User: This site is awkward: greasy helix faces lie beside charges of both signs, with a polar loop at the edge. A binder has to bury the first while answering the second. The target is a TIR domain-containing protein from unclassified Bdellovibrionales, and the binder is an antibody Fv.
Target sequence: MKSIYICHDKSDIFHANQIKNMFELENIVCENLNQADVYLFIFSDSANRSKKVLDELQKIVSLDKKFLTLKYTDKIPSDELSFYIGATQWMDMNKEQSMRDLLSKVLHQIR
Starting VH and VL sequences: VH: EVQLQESGPSLVKPSQTLSLTCSVTGDSITSGFWSWIRKFPGNKLEYMGYISLLGTGTYHPSLKSRISITRDTSKNQHYLQLSSVTTEDTATYYCANHDFEYWGEGTLVTVSA VL: DIVLTQSPATLSVTPGDSVSLSCRASQSIYSNLHWYQQKSHESPRLLIKYANKLESGIPSRFSGSGSGTDFTLSINSVETEDFGMYFCQQDYPLFLTFGGGTKLEIK

The two are predicted to dock like this:
């Protein structure tokens, strides 16, 4: 069974739930941070200021897991976030990629 | 170059199952996902659903009880089945790739007694 | 479902005129709005992705603008080959929808 973890600030729950529901239709479940196959990060204005997000990204990196950054803002990442997300793959969910593009990208990764 | 072609009967009776085939050349159907769209008389377009590269069909809620999208990877084809059709299902049916750059030519299906 | 409302339903113009077609979404879809042309007896043809990104092979007289809920397709100096149907389409949520279309016809 393939699984995902979505790292997001509390205020981004609407986007997180959309992504969760999409993957559940493919029988891909959300798992806890320690045991997921694919890691997604919702980057938003609020994520830029979120201690929860920073703590979780530190943990994901400590597990030697790659994550995909889903960009929902034009703002520049904070210095702390830039350390973790600067070398990741990015998808601009507001201007360049759709939910179907995200689905395709993740499904190719977990095959 | 990717090419798609719909095929199937042009006339279906009410209460029967509409069955269409989409034949794909120039790409493997397991490398992406593929959609079905229909165009009603009066030019209204409706997204019906897709089949993912994992072979999972996902359908618009308004059709979920009547629709099935499946595939045969050895033939590089995917299939639409729509059960319990009525005259309101009369439309031109298209298959397309996931970003809608490539569409089939479309096939008109008339539901009539 | 997100409803896309296109206006006007029909637009009658003379070749050489410049026109704008409107698409309004029932809720914010950011820039996840795409434009298609469909001529009689043809399949839809993608013109613009993500509100303003012109597809390869589409003439530069076509352009798009907008974000959020209000979007516009512009055709600068309409040519005779441009007459036909124009649809907007959103794919922000998983279940995408199309607008009702605008018919561009010769005056």
């Amino acid at each position: 069974m393939k699984s995902i973890y979505i790292c997001h600030d509390k205020s981004d729950i609407f986007h997180a739930n959309q992504i969760k529901n999409m993957f559940e239709l493919e029988n891909i479940v959300c798992e806890n941070l320690n045991q997921a196959d694919v890691y997604l990060f919702i980057f938003s204005d609020s994520a830029n200021r979120s201690k929860k997000v920073l703590d979780e990204l530190q943990k994901i990196v400590s597990l030697d897991k790659k994550f995909l950054t889903l960009k929902y803002t034009d703002k520049i990442p904070s210095d702390e976030l830039s350390f973790y997300i600067g070398a990741t793959q990015w998808m601009d969910m507001n201007k360049e990629q759709s939910m179907r593009d995200l689905l395709s990208k993740v499904l190719h990764q977990i095959r | 170059e990717v090419q798609l072609q719909e095929s199937g009967p042009s006339l279906v009776k009410p209460s029967q199952t509409l069955s269409l085939t989409c034949s794909v050349t120039g790409d493997s159907i397991t490398s992406g996902f593929w959609s079905w769209i229909r165009k009603f008389p009066g030019n209204k377009l409706e997204y019906m659903g897709y089949i993912s590269l994992l072979g999972t069909g996902t359908y618009h809620p308004s059709l979920k009880s009547r629709i099935s999208i499946t595939r045969d990877t050895s033939k590089n084809q995917h299939y639409l089945q729509l059960s319990s059709v009525t005259t309101e299902d009369t439309a031109t049916y298209y298959c397309a790739n996931h970003d809608f750059e490539y569409w089939g030519e479309g096939t008109l299906v008339t539901v009539s007694a | 479902d997100i409803v896309l409302t296109q206006s006007p339903a029909t637009l009658s113009v003379t070749p050489g005129d410049s026109v704008s077609l409107s698409c309004r979404a029932s809720q914010s879809i950011y820039s996840n709005l795409h434009w298609y042309q469909q001529k009689s007896h043809e399949s839809p043809r993608l013109l613009i992705k993500y509100a303003n990104k012109l597809e390869s092979g589409i003439p530069s007289r076509f352009s798009g603008s907008g974000s959020g809920t209000d979007f516009t397709l512009s055709i600068n100096s309409v040519e005779t080959e441009d007459f036909g149907m124009y649809f907007c389409q959103q794919d922000y949520p998983l279940f995408l929808t199309f607008g009702g279309g605008t018919k561009l016809e010769i005056k």
What does the starting design do there?

Expert: Numbering each chain sequentially, VH mostly covers the target's helices. Its Leu53 and Leu54 pack on Leu107, while Ser52 and Thr56 hydrogen-bond to Glu26. VL reaches Phe14's neighbours, His15 and Gln18, and also the loop from Asn94 to Ser98. The target's Arg100 and Asp101 sit between the two chains' contacts. All of this is computational: the complexes are model-built, and the effects on binding are predictions from scoring those interfaces, not measurements. Whether any of these designs really binds is unknown.

User: Start with VL CDR-L3. What does p.Tyr92His do?

Expert: Predicted affinity falls sharply, so the running best remains the starting design. Tyr92 hydrogen-bonds to the target's His15 and Gln18. With His92, the model finds no placement it trusts, so no new contacts can be read. Histidine is polar too, but it lacks tyrosine's hydroxyl and reach, which may be the problem.

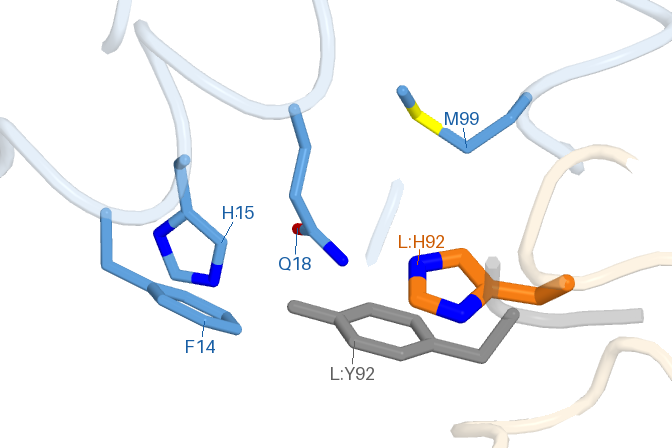
VL p.Tyr92His, with the old side chain in gray, the new one in orange and the target's Phe14, His15, Gln18 and Met99 in blue. These views use one predicted model apiece and draw its polar contacts as dashes; the description keeps to bonds found in a majority of the models.

User: In the same loop, what about VL p.Leu96Asn?

Expert: This edit also brings a large fall in predicted affinity and is not kept. Leu96 only grazes the target's Arg100, and Asn96 yields no reliable pose. Swapping a greasy side chain for a polar one may hurt here, but so slight a contact doesn't explain so large a drop.

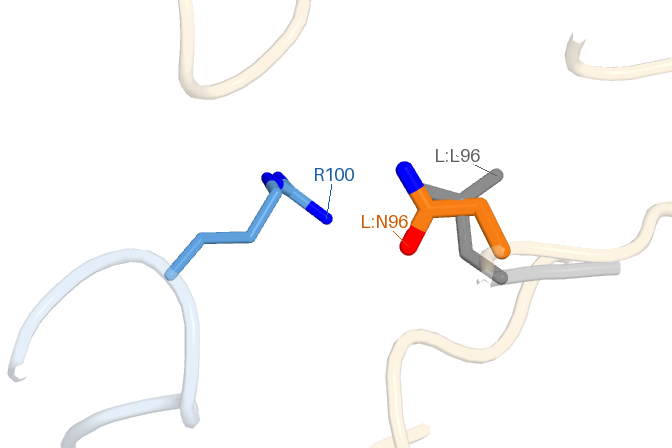
VL p.Leu96Asn laid onto the earlier design's pose, with the target's Arg100.

User: Moving to VH CDR-H3, how does p.Phe100Ile fare?

Expert: Much worse than the running best, by predicted affinity, so Phe100 stays. It has only a marginal touch on the target's Arg100, and the model cannot settle the isoleucine version. The edit removes an aromatic ring, but the contacts alone don't show why that should matter so much.

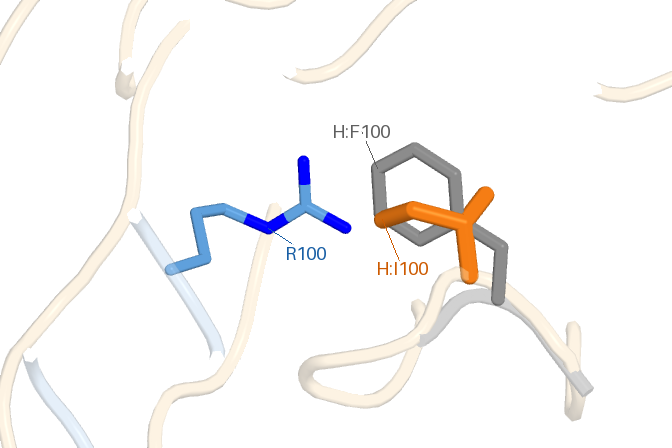
VH p.Phe100Ile laid onto the earlier design's pose, beside the target's Arg100.

User: And VL p.Tyr30Gln, in CDR-L1?

Expert: Predicted affinity drops a long way, and the edit is set aside. Tyr30 does two jobs: it hydrogen-bonds to the target's His15 and packs on Asn94. Gln30 leaves the interface without a dependable pose. Glutamine can still hydrogen-bond but has no aromatic ring to pack, a plausible reason for the loss.

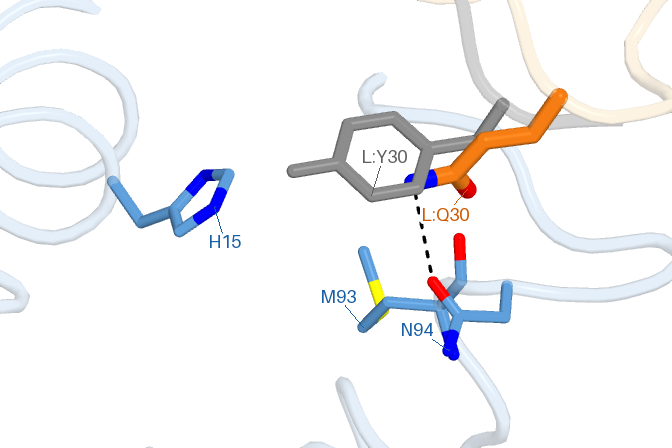
VL p.Tyr30Gln, with the target's His15, Met93 and Asn94.

User: What happens with VH p.Gly32Arg, in CDR-H1?

Expert: A large predicted loss of affinity; the running best is unchanged. Gly32 makes no steady contact with the target, so there is no old interaction to blame, and Arg32 gives no trustworthy pose to inspect. Arginine does put a long, charged side chain where there was none, between two residues that touch the target, and that bulk may be disruptive.

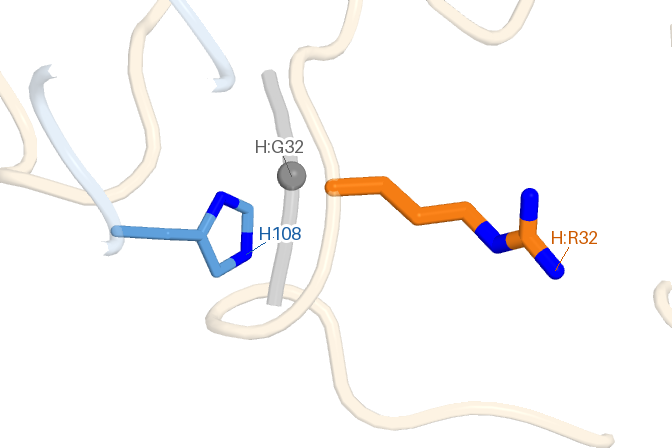
VH p.Gly32Arg laid onto the earlier design's pose, near the target's His108.

User: Next, CDR-H2. Glu26 on the target is acidic, so what does VH p.Ser52Arg do?

Expert: Despite the opposite charge, predicted affinity falls heavily, and serine is retained. Ser52 hydrogen-bonds to Glu26. The model cannot place the Arg52 version with confidence, so no salt bridge can be claimed. Arginine is far larger than serine, and a lack of room is a reasonable guess.

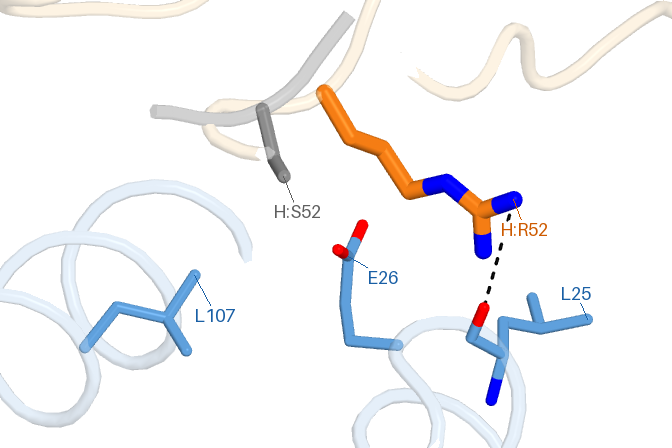
VH p.Ser52Arg, with the target's Leu25, Glu26 and Leu107.

User: Back to VL position 92: what if the ring stays and only the hydroxyl goes, as in p.Tyr92Phe?

Expert: Predicted affinity again falls far below the running best, and Tyr92 stays. Phenylalanine keeps the ring but cannot make tyrosine's hydrogen bonds to the target's His15 and Gln18, and the pose is no longer reliable. Since this edit removes only the hydroxyl, it points to that group as what matters, consistent with the histidine result.

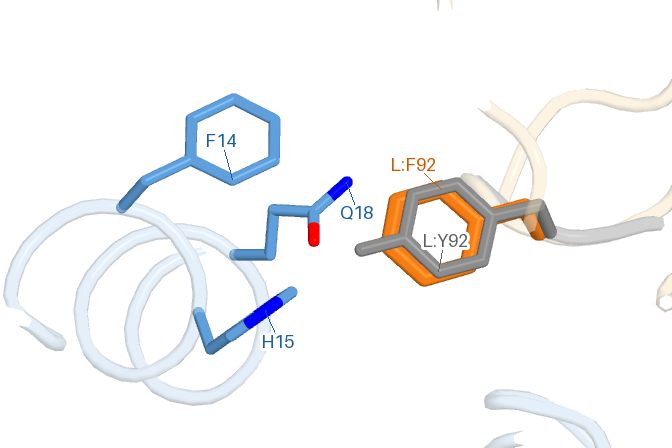
VL p.Tyr92Phe, with the target's Phe14, His15 and Gln18.

User: How about a larger greasy residue in CDR-H2, VH p.Leu53Phe?

Expert: It is strongly disfavoured: predicted affinity is far lower, and the edit goes no further. Leu53 packs on the target's Leu107, His108 and Arg111. Phe53 is just as greasy, yet the model offers no firm pose. Greasiness is therefore not enough; the broader aromatic ring may simply not fit.

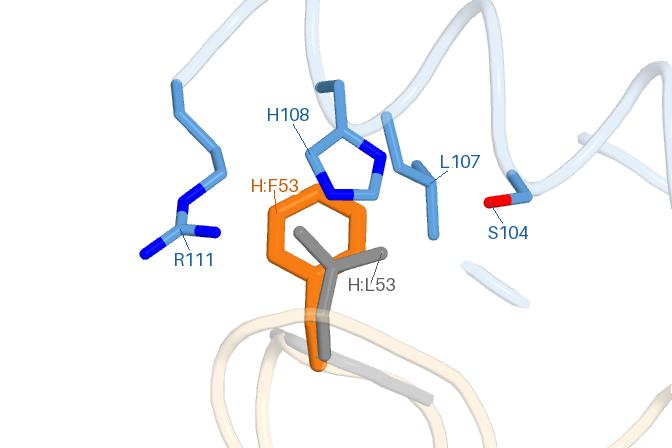
VH p.Leu53Phe laid onto the earlier design's pose, with the target's Ser104, Leu107, His108 and Arg111.

User: And VH p.Leu53Pro at the same position?

Expert: Another steep fall in predicted affinity, leaving leucine in place. The packing on Leu107, His108 and Arg111 can no longer be counted on, because the pose is uncertain. Proline is smaller and stiffer than leucine, so it probably fills this patch less well and may also disturb the loop.

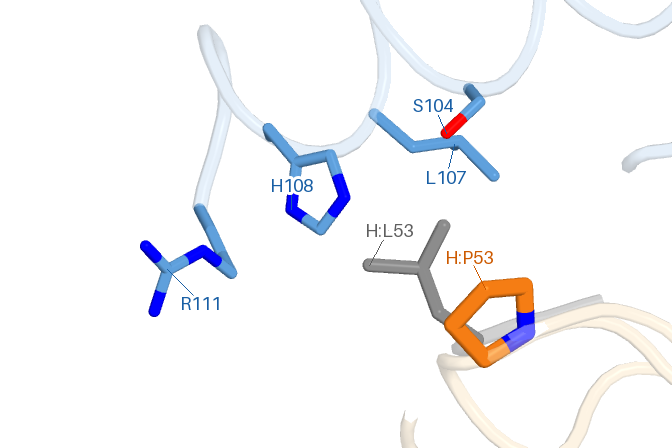
VH p.Leu53Pro, with the target's Ser104, Leu107, His108 and Arg111.

User: Returning to VH CDR-H3, does p.Phe100Tyr behave differently from isoleucine?

Expert: No, predicted affinity falls greatly here too, and Phe100 is kept. Tyrosine preserves the ring and adds a hydroxyl, but the model still lacks a confident pose. An aromatic ring by itself is evidently not sufficient. The added polar group may be unwelcome, though the faint contact with the target's Arg100 cannot confirm it.

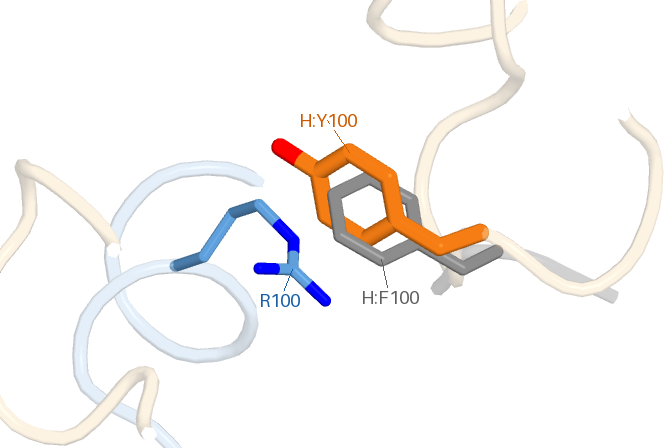
VH p.Phe100Tyr, beside the target's Arg100.

User: What about VH p.Ser52His, in CDR-H2?

Expert: Predicted affinity is much reduced, so the running best keeps Ser52 and its hydrogen bond to the target's Glu26. His52 has no well-defined pose. Like arginine, histidine is polar but much bulkier than serine, so both results fit a position that wants something small.

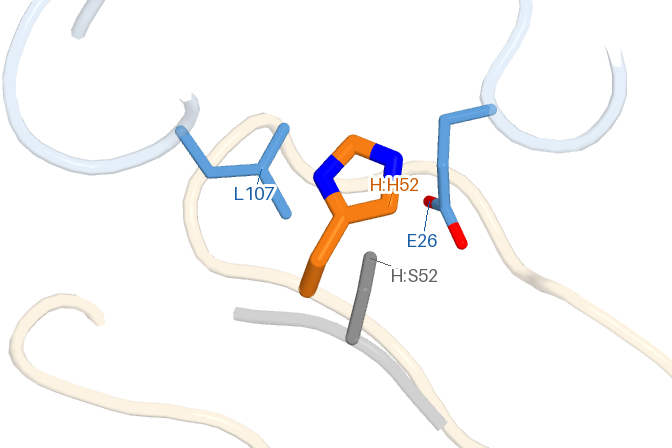
VH p.Ser52His, with the target's Glu26 and Leu107.

User: And the largest aromatic in CDR-H3, VH p.Phe100Trp?

Expert: It fares badly as well, with a large predicted loss, and is not adopted. Trp100 gives no pose worth interpreting. Smaller, more polar and larger replacements have now all failed here, which suggests a close fit around phenylalanine, although its slight touch on the target's Arg100 doesn't account for that.

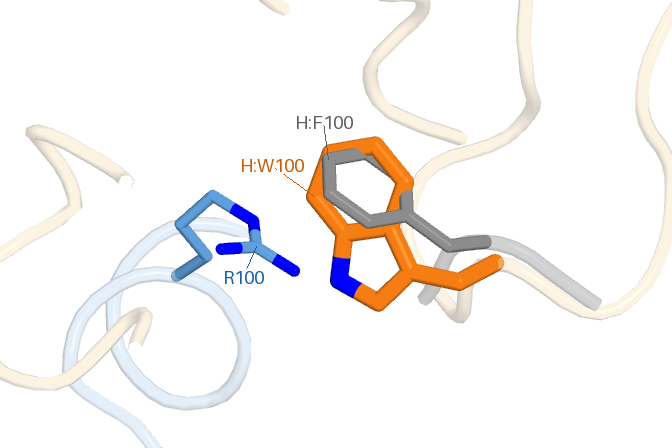
VH p.Phe100Trp laid onto the earlier design's pose, beside the target's Arg100.

User: What does VH p.Thr56Met do in CDR-H2?

Expert: Predicted affinity plunges, and threonine remains. Thr56 both hydrogen-bonds to the target's Glu26 and packs against it. The methionine version has no secure pose. Methionine is greasy and has no hydroxyl, so it is probably a poor partner for an acid.

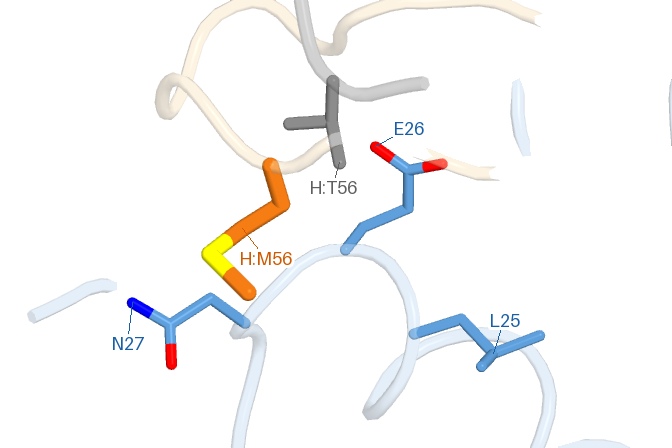
VH p.Thr56Met, with the target's Leu25, Glu26 and Asn27.

User: In CDR-H1, what about VH p.Phe33Leu?

Expert: Predicted affinity rises clearly, and this edit is carried forward: the running best now has Leu33. Phe33 packs on the target's Ser104; Leu33 keeps that contact and also packs on Arg100. A smaller, still greasy side chain may settle better between the two.

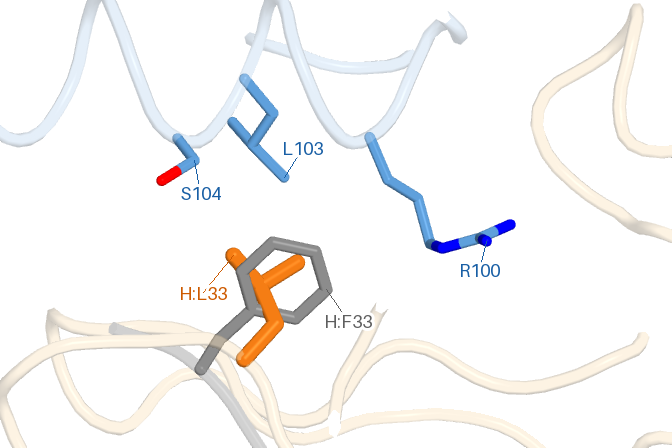
VH p.Phe33Leu, with the target's Arg100, Leu103 and Ser104.

User: On that new running best, what does VL p.Pro93Leu do in CDR-L3?

Expert: Predicted affinity rises by a large margin, so Leu93 joins Leu33 in the running best. Pro93 only brushes the target's Gln18 and Met99, whereas Leu93 packs on Phe14 and Gln18, probably because it offers more greasy surface. Elsewhere, VH Ser35 gains a hydrogen bond to Arg100. One change looks unhelpful: VH Asp99 now lies near the target's Asp101, and both are negative.

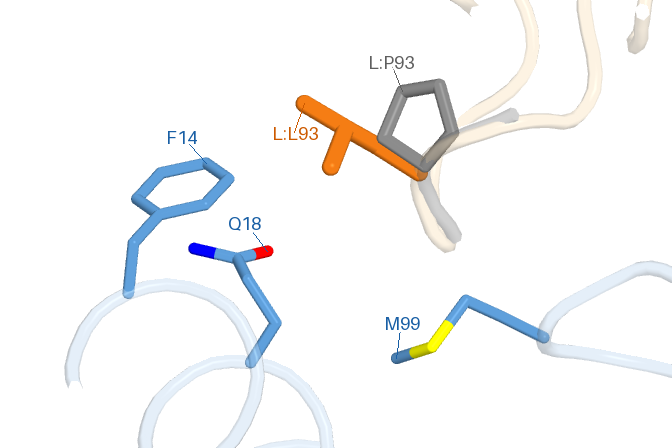
VL p.Pro93Leu, with the target's Phe14, Gln18 and Met99.

User: With both edits in place, how does VH p.Leu33Ser compare?

Expert: Predicted affinity falls, plainly though not drastically, and Leu33 stays. Ser33 hydrogen-bonds to the target's Arg100 but gives up leucine's packing on Arg100 and Ser104. VH Leu53 gains packing on Arg111, while VL Leu96 loses its packing on Arg100. The lost greasy contact seems to outweigh the new polar one.

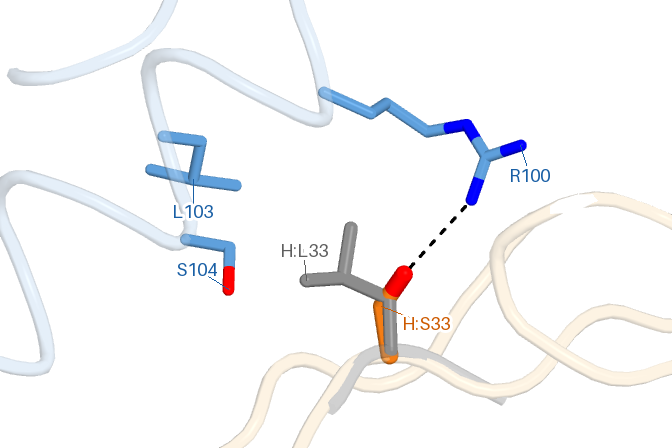
VH p.Leu33Ser, with the target's Arg100, Leu103 and Ser104.

User: So which design ends up best, and what does this target want from a binder?

Expert: The best is the start plus VH p.Phe33Leu and VL p.Pro93Leu, with a predicted affinity far above the starting design's.
Final VH and VL sequences: VH: EVQLQESGPSLVKPSQTLSLTCSVTGDSITSGLWSWIRKFPGNKLEYMGYISLLGTGTYHPSLKSRISITRDTSKNQHYLQLSSVTTEDTATYYCANHDFEYWGEGTLVTVSA VL: DIVLTQSPATLSVTPGDSVSLSCRASQSIYSNLHWYQQKSHESPRLLIKYANKLESGIPSRFSGSGSGTDFTLSINSVETEDFGMYFCQQDYLLFLTFGGGTKLEIK

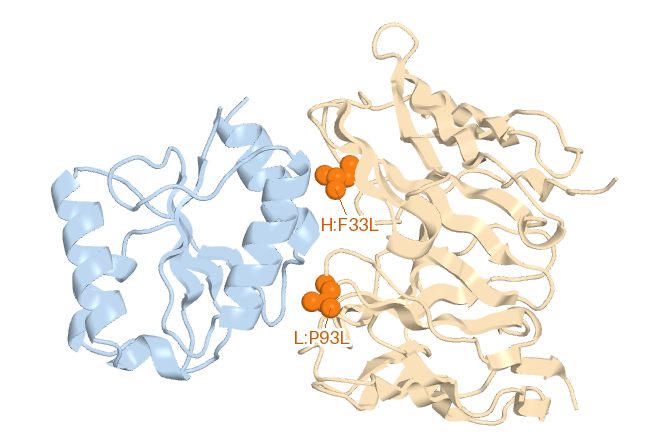
The whole final complex, with the target in pale blue, the binder in pale orange and the side chains that differ from the start as orange spheres.

On the VH side, the predictions favor leucine at 53, against the target's Leu107 and His108, with neither an aromatic ring nor proline in its place. They favor a small hydroxyl residue at 52 and threonine at 56, both facing Glu26; bulk at 52 and a greasy chain at 56 are best avoided. Position 33 suits leucine, which does better than phenylalanine or serine. Phe100 and Gly32 are best left alone, though the contacts explain neither well.

On the VL side, the predictions favor tyrosine at 92, hydroxyl included, and at 30, near His15. Leucine suits 93, against Phe14 and Gln18, and is safer than asparagine at 96. VL Tyr50 touches the 95–98 loop and Asp101, but no edit tests it.

The broad lesson is to match greasy surface with side chains of the right size, and to meet Glu26 with small hydroxyl groups. Extra size, or even an opposite charge, is no predicted gain if the interface cannot accommodate it.